# A minibinder against a DUF2487 family protein, mutant by mutant

The starting design is a helical minibinder of 76 residues that rests its first two helices, and the loop between them, against a DUF2487 family protein from Bacillaceae.

Target sequence: MRWNENDAKTYQSAKEYVDTAIIPLLPVAGGKEQEEAVRMGEFTSYLTDFLERQYTGRVYLLPPFTYLKEESTEDRLERLKTWTEHFKNQGFSHFLYVTSDSRWRQADARDLGELVWIPAFSLAEMDTNKRQQSIEQQAQQIIPLMTEKWS

Starting design: HLAEKLAERIKEELKKERGEERSAIARYIRYALEKGENGYVEYLKKRYQEAETEVDRKILAELIKVLEELEREEQQ

This is the structural model for those sequences.
């Protein structure tokens, strides 16, 4: 399921089947840090798009959780906890947070769900086939974590 | 609406499954709800013939059986 009107309508009849939320964690920055933030966002978006397609009907790819680099770790963690509690109340049983921002590694708390950190690399100079293959290779590191949670 | 009846009827089977079977049920129910009544039955039968795993084959056979039961119920 994706965050669009058609999927939201389908979800109304499929709530019991959709038990897993994927939340991309995307840093936002301008100036000298903007290129790296954009790279992290692009990479994470391709990766989470692929993961949703592998498990369509069971996974809901939620909108990215965005935060300014200047936002304190305490504040962004509290906002993410609020998002998580909201969707837990909607019936999601599993939460996967996907990010390329290493600052989440220190903030990783077991009470949020499964946090996956994958270092971003540039996709801009890859052709479509190379990009797809590279994303699939990275997804192989995440898929077992998802299936273990489901067993 | 037939796809919605399928989704409602198969909910108890969903509760019995956890791993790959649950993921397969969820996948095919999502496709049913997306396509509606237009060609979904034929789509499931095609996917059954082409199934690459025993899990998908089993789930598709079960869904097709339930769908055929629902169609008979509507003709009565």
């Amino acid at each position: 399921m994706r965050w669009n009107e058609n999927d939201a309508k389908t979800y109304q009849s499929a709530k019991e089947y959709v038990d897993t939320a994927i939340i991309p964690l995307l840093p936002v920055a301008g100036g000298k840090e903007q290129e790296e933030a954009v790279r992290m966002g692009e990479f994470t978006s391709y990766l989470t798009d692929f993961l949703e397609r592998q498990y369509t009907g069971r996974v809901y790819l939620l909108p990215p959780f965005t935060y300014l680099k200047e936002e304190s770790t305490e504040d962004r963690l509290e906002r993410l906890k609020t998002w998580t509690e909201h969707f837990k109340n909607q019936g999601f049983s599993h939460f996967l947070y996907v990010t390329s921002d290493s600052r989440w590694r220190q903030a990783d708390a077991r009470d949020l769900g499964e946090l996956v950190w994958i270092p971003a690399f540039s996709l801009a100079e890859m052709d479509t086939n190379k990009r797809q293959q590279s994303i699939e290779q990275q997804a192989q590191q995440i898929i077992p974590l998802m299936t273990e949670k489901w067993s | 609406h037939l796809a919605e009846k399928l989704a409602e009827r198969i909910k108890e089977e969903l509760k019995k499954e956890r791993g790959e079977e649950r993921s397969a049920i969820a996948r095919y129910i999502r496709y049913a709800l997306e396509k509606g009544e237009n060609g979904y039955v034929e789509y499931l039968k095609k996917r059954y013939q082409e199934a690459e795993t025993e899990v998908d084959r089993k789930i598709l056979a079960e869904l097709i059986k339930v769908l055929e039961e629902l169609e008979r119920e509507e003709q009565q």

Binder helix 1 runs past target Glu16 and Tyr17, and the loop hydrogen-bonds to target Arg58. Binder helix 2 also meets target Tyr17, reaching the target's Thr56 to Arg58 loop and its N-terminal region as well.

All structures and binding effects here are inferred by computation, not observed. Each mutant is built on and compared with the baseline, the best design so far. Replacements are always in the binder, and target residues are marked as such.

## 1. p.Arg27Ala and p.Lys46Arg

Q: Arg27 in helix 2 only grazes target Thr56 and Gly57, and Lys46 in helix 3 has no lasting target contact. What follows when they become alanine and arginine, respectively?

A: The pair is predicted to weaken binding greatly, and the start remains the baseline. The mutant cannot be placed reliably on the target, and the sparse original contacts do not explain why.

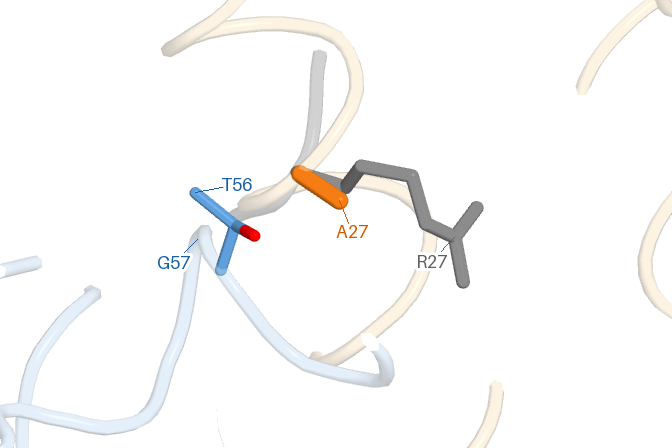
Close-up of p.Arg27Ala by target Thr56 and Gly57, with the old side chain gray, the new one orange and target residues blue. Throughout, dashed lines are the polar contacts of just the one model drawn; the description keeps to bonds found in a majority of the models.

## 2. p.Arg18Ile and p.Arg30Glu

Q: Loop residue Arg18 hydrogen-bonds through its backbone to target Arg58. Arg30 in helix 2 touches target Met1 and Gly57, hydrogen-bonds to target Thr56 and forms a salt bridge with target Asp7, close to the positive target Arg53. How do isoleucine at 18 and glutamate at 30 fare?

A: The modelled interaction gets much weaker, with no trustworthy bound arrangement. Glutamate may repel target Asp7, though either replacement could be responsible.

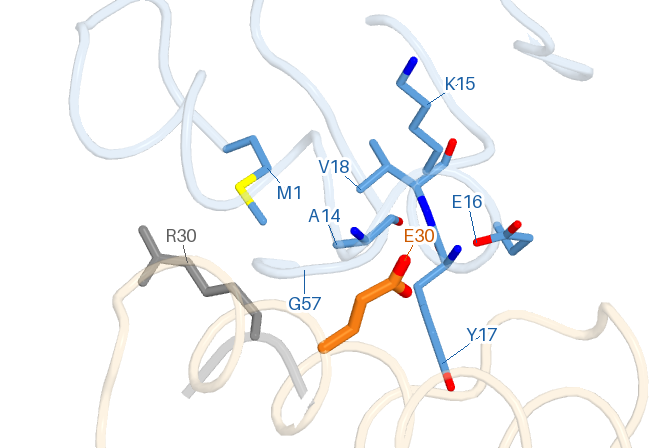
The p.Arg30Glu replacement, overlaid on the baseline's pose, with target residues including Met1, Tyr17 and Gly57.

## 3. p.Lys11Asn and p.Ile29Leu

Q: Lys11 in helix 1 lies against target Glu16 in a salt bridge, and Ile29 in helix 2 rests on target Tyr17. What if the lysine becomes a short amide and the isoleucine its isomer?

A: This mutant is far inferior by the score, and its placement is uncertain. Asparagine may offer too little contact, or leucine may fit the aromatic ring poorly; the effects cannot be separated.

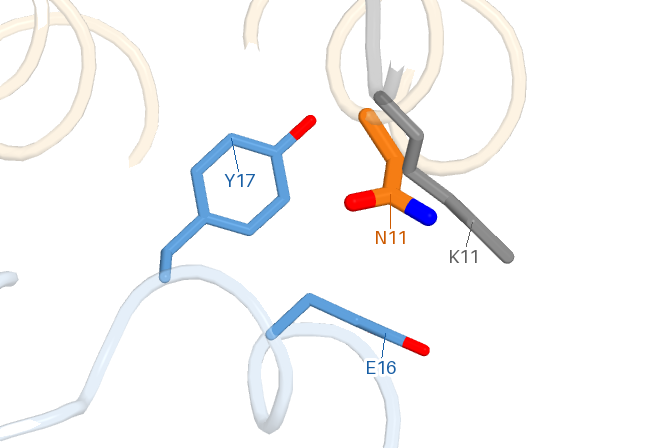
The p.Lys11Asn replacement beside target Glu16 and Tyr17.

## 4. p.Ala26Gly and p.Arg27Lys

Q: In helix 2, Ala26 nestles against target Tyr17, Gly57 and Arg58, while Arg27 skims the target loop. What comes of removing the methyl group at 26 and putting lysine at 27?

A: Together they are expected to hurt badly, and no dependable complex emerges. Glycine could leave a gap and loosen the helix, but the lysine may contribute too.

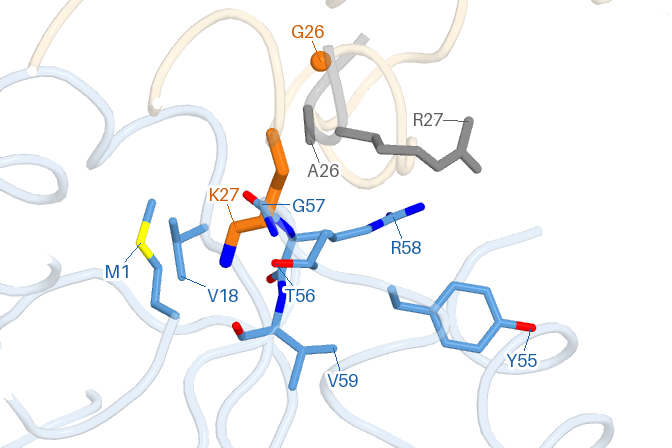
The p.Ala26Gly and p.Arg27Lys replacements, overlaid on the baseline's pose, with target residues including Thr56, Gly57 and Arg58.

## 5. p.His1Asn and p.Arg30Tyr

Q: His1, at the binder's tip, makes no regular target contact. Arg30 pairs with target Asp7 but sits near target Arg53. What do asparagine at 1 and tyrosine at 30 do?

A: They are predicted to strengthen binding greatly, and both enter the baseline. Tyr30 lies against target Met1, Asp7, Thr10, Thr56 and Gly57, and hydrogen-bonds to that aspartate, while Asn1 stays unengaged. A neutral ring plausibly fills this patch without repelling target Arg53, although this pair alone cannot assign the credit.

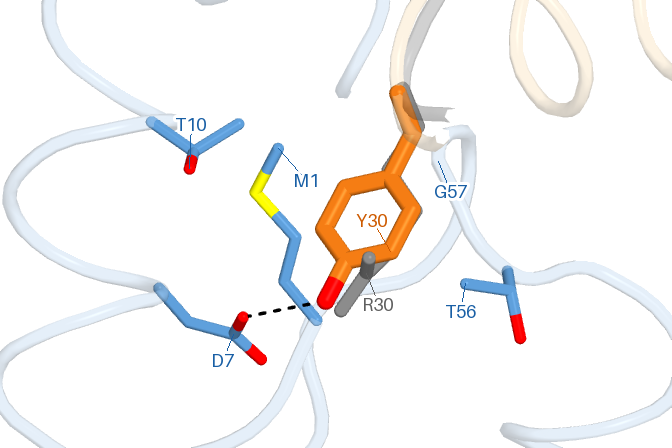
The p.Arg30Tyr replacement among target Met1, Asp7, Thr10, Thr56 and Gly57.

## 6. p.Ile29Ser

Q: Ile29 presents a branched hydrocarbon to target Tyr17. What happens with a small, polar serine there?

A: Predicted binding weakens sharply, and the binder finds no convincing position. The target ring probably needs nonpolar cover that serine cannot supply.

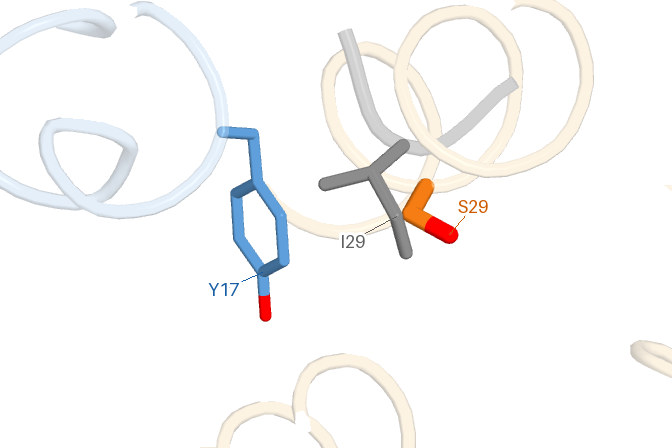
The p.Ile29Ser replacement next to target Tyr17.

## 7. p.Glu17Leu and p.Ile25Leu

Q: The binder's Glu17, in the loop, has no stable target partner, while Ile25 in helix 2 touches target Tyr17. How does leucine at both positions compare?

A: The modelled interaction gets stronger, and this mutant becomes the baseline. Leu25 still meets target Tyr17, and Leu17 gains no partner. Elsewhere, Arg27 gains a hydrogen bond to the backbone of target Gln54, and Arg22 stops packing against target Asp19. Leucine's shape at 25 may let helix 2 settle differently, but neither replacement is tested alone.

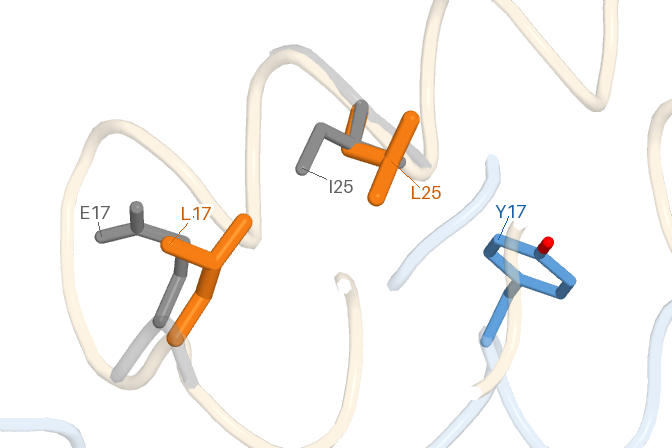
The p.Ile25Leu and p.Glu17Leu replacements with target Tyr17.

## 8. p.Tyr30Arg

Q: Tyr30 covers the patch between target Asp7, Thr10 and Thr56. What if arginine returns while Asn1 stays?

A: The reversal is expected to hurt, so Tyr30 is kept. Arginine restores its salt bridge to target Asp7 and hydrogen bond to target Thr56, but loses target Thr10 and again approaches target Arg53. Contacts of Ile10 with target Tyr17 and Arg27 with target Gln54 also disappear. With position 30 now isolated, broad neutral packing seems more valuable than the salt bridge.

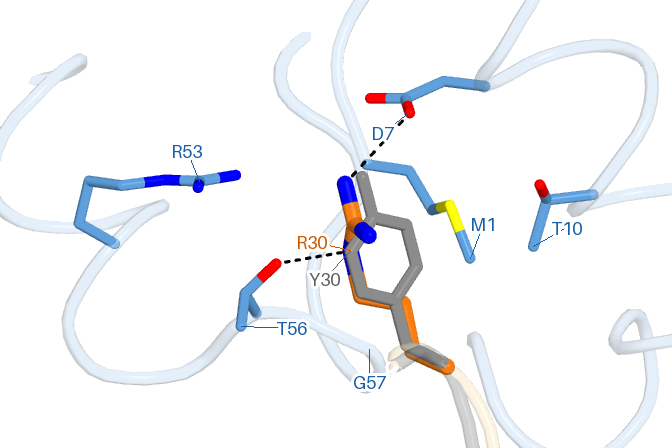
The p.Tyr30Arg replacement with target Met1, Asp7, Thr10, Arg53, Thr56 and Gly57.

## 9. p.Tyr40Ser

Q: Tyr40 in helix 3 has no persistent contact with the target. Does shrinking it to serine matter?

A: The mutant is superior by the score, and Ser40 joins the baseline. Serine does not engage the target either, so the contacts leave this gain unexplained.

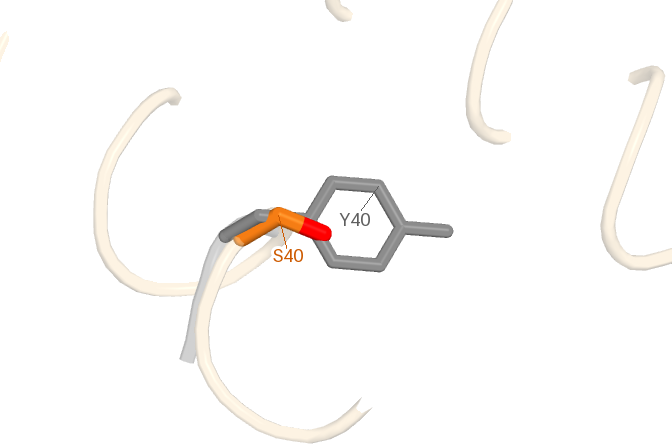
The p.Tyr40Ser replacement, with no target residue near enough to draw.

## 10. p.Arg27Leu

Q: Arg27 now hydrogen-bonds to the backbone of target Gln54. What is the effect of a nonpolar leucine?

A: It is predicted to weaken binding, and Arg27 stays. Leu27 leans on target Thr56, and Arg22 regains its packing with target Asp19. These apparently do not make up for a hydrogen bond that leucine's side chain cannot donate.

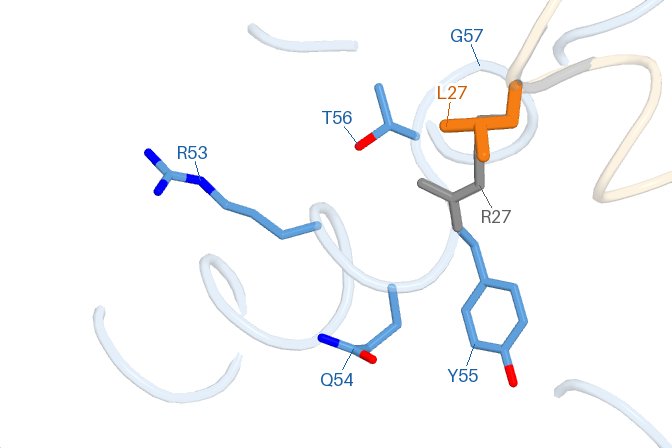
The p.Arg27Leu replacement along target Arg53 to Gly57.

## 11. p.Ala7Trp

Q: Ala7 in helix 1 uses its backbone to hydrogen-bond to target Tyr17. What does tryptophan bring?

A: A much weaker modelled interaction. Trp7 keeps the backbone bond and touches target Glu16 and Tyr17, but Lys11 and Leu14 both lose hold of that glutamate, salt bridge included. The bulky ring probably disturbs the seating of helix 1.

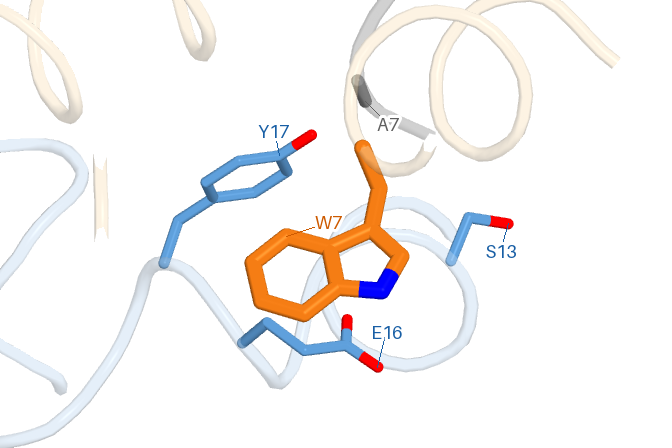
The p.Ala7Trp replacement near target Ser13, Glu16 and Tyr17.

## 12. p.Leu6Ala and p.Leu70Lys

Q: Leu6 in helix 1 just brushes target Tyr17, and Leu70 in helix 4 lies outside the interface. How do alanine at 6 and lysine at 70 rank?

A: They are inferior by the score. Ala6 remains marginal and Lys70 unengaged, while target Tyr17 gains packing from Ala7 and loses it from Ile10. Either leucine might support the binder's own fold, but the contacts do not settle the cause.

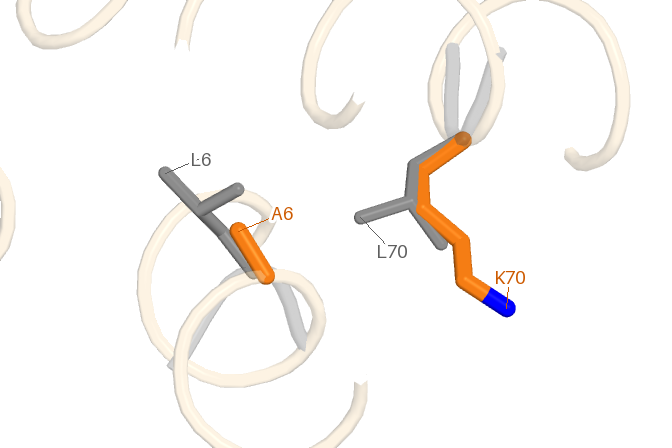
The p.Leu6Ala and p.Leu70Lys replacements, with no target residue within drawing range.

## 13. p.Arg18Phe and p.Tyr31Gln

Q: Besides its backbone bond to target Arg58, Arg18 in this baseline hydrogen-bonds to the backbone of target Ser151. Tyr31 in helix 2 rests on target Thr56. What about phenylalanine at 18 and glutamine at 31?

A: The combination is expected to hurt severely, and yields no credible placement. Losing the arginine's polar reach, the tyrosine's broad surface, or both could account for it.

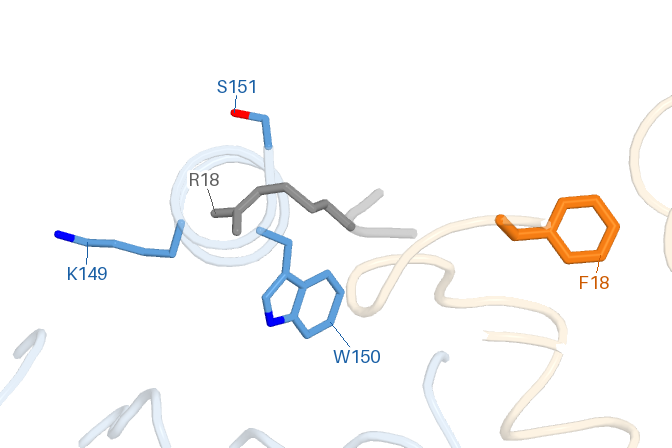
The p.Arg18Phe replacement, overlaid on the baseline's pose, with target Lys149, Trp150 and Ser151.

## 14. p.Lys11Leu and p.Ile29Val

Q: Lys11 pairs with target Glu16, and Ile29 contacts target Tyr17. What changes with leucine at 11 and valine at 29?

A: Predicted binding is essentially unchanged, and the baseline stands. Leu11 gives up the salt bridge but touches both target residues, and Val29 still meets the ring. Compared with mutant 3, this pair may benefit from keeping nonpolar surface at 11 and isoleucine-like branching at 29, though opposing effects could also cancel.

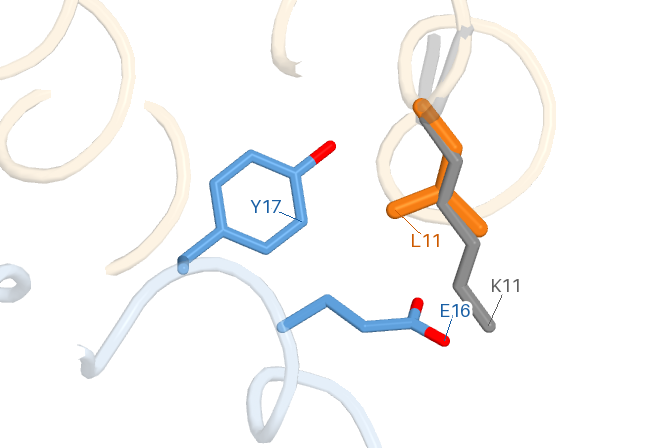
The p.Lys11Leu replacement beside target Glu16 and Tyr17.

## 15. p.Leu33Ile

Q: Leu33 in helix 2 sits against target Thr10 and Ser13. What happens when its branch moves closer to the backbone?

A: The mutant is about level by the score and is not adopted. Ile33 keeps only target Thr10, but Glu4 now touches and hydrogen-bonds to target Ser13, and Ala7 packs against target Tyr17. These gains may offset the loss.

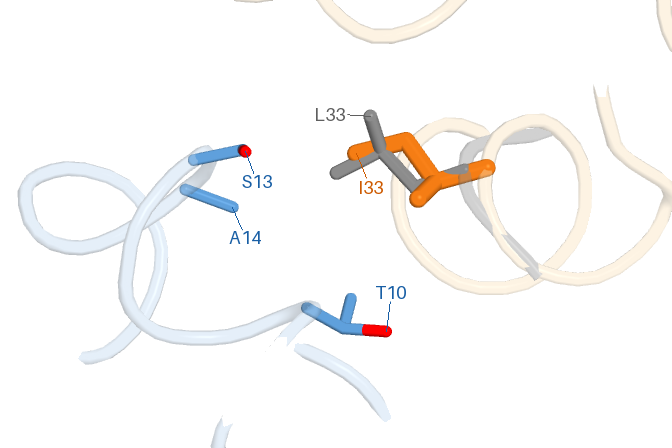
The p.Leu33Ile replacement with target Thr10, Ser13 and Ala14.

## 16. p.Leu14Ile

Q: Leu14 in helix 1 spans target Glu16 and Tyr17. How does the same isomer swap play out here?

A: The modelled interaction stays much the same, so Leu14 remains. Ile14 keeps both contacts, Arg22 packs against target Asp19 again, and Lys11 loses its salt bridge to target Glu16. As in mutant 14, that bridge appears dispensable.

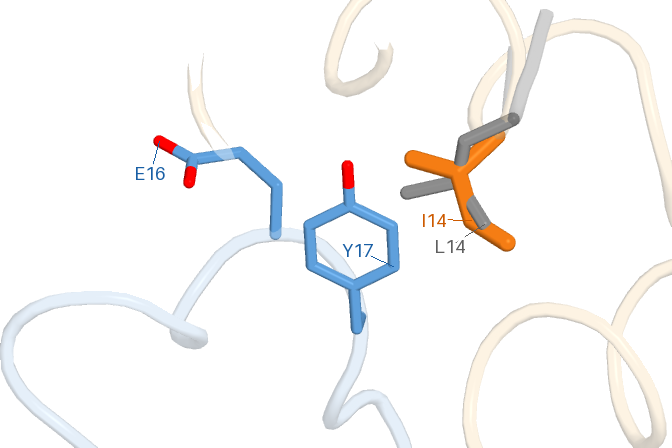
The p.Leu14Ile replacement by target Glu16 and Tyr17.

## 17. p.Ile29Ser

Q: Ile29 still rests on target Tyr17, but the baseline has acquired Leu17, Leu25 and Ser40 since mutant 6. How does serine fare in this setting?

A: Again it is predicted to weaken binding greatly. This time the complex can be modelled, and Ser29 touches target Tyr17. However, that tyrosine loses its hydrogen bond with Ala7 and its contact with Leu25, and Arg27 releases target Gln54. Nonpolar bulk at 29 seems to hold the surrounding interface in place.

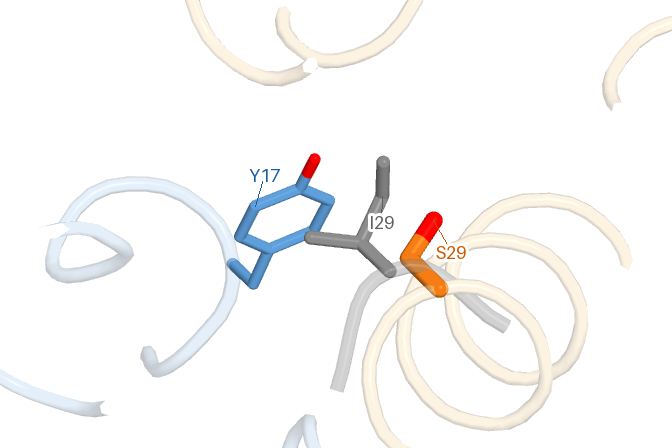
The p.Ile29Ser replacement with target Tyr17.

## The resulting design and what the target wants

The best design is mutant 9, which carries p.His1Asn, p.Glu17Leu, p.Ile25Leu, p.Arg30Tyr and p.Tyr40Ser. It is far superior to the start by the score, and its interface is predicted with confidence.

Final sequence: NLAEKLAERIKEELKKLRGEERSALARYIYYALEKGENGSVEYLKKRYQEAETEVDRKILAELIKVLEELEREEQQ

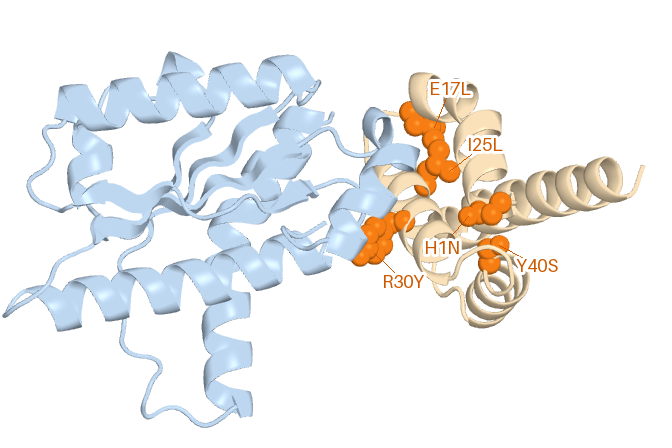
The whole final complex, with the target pale blue, the binder pale orange and side chains that differ from the start as orange spheres.

The predictions favor a nonpolar cradle for target Tyr17, built from binder Ile10, Leu14, Leu25, Ala26 and Ile29, with a backbone hydrogen bond from Ala7. Position 29 needs hydrophobic bulk, and a small side chain appears to suit position 7. Isoleucine is tolerated at 14 or 33, as is Leu11 together with Val29.

At binder position 30 they favor tyrosine, which covers the patch around target Thr10 and hydrogen-bonds to target Asp7 without bringing positive charge near target Arg53. At 27 they prefer arginine, which reaches the target backbone, over leucine. Binder Arg18, Gly19 and Ser23 retain hydrogen bonds to target Arg58, and Arg22 a salt bridge to target Asp19, though their separate worth is untested. Ser40 is favored for reasons the contacts do not reveal.

The predictions argue against serine at 29 and tryptophan at 7. Evidence from paired replacements also counsels caution with glutamate at 30, glycine at 26, asparagine at 11 and hydrophobic residues at 18.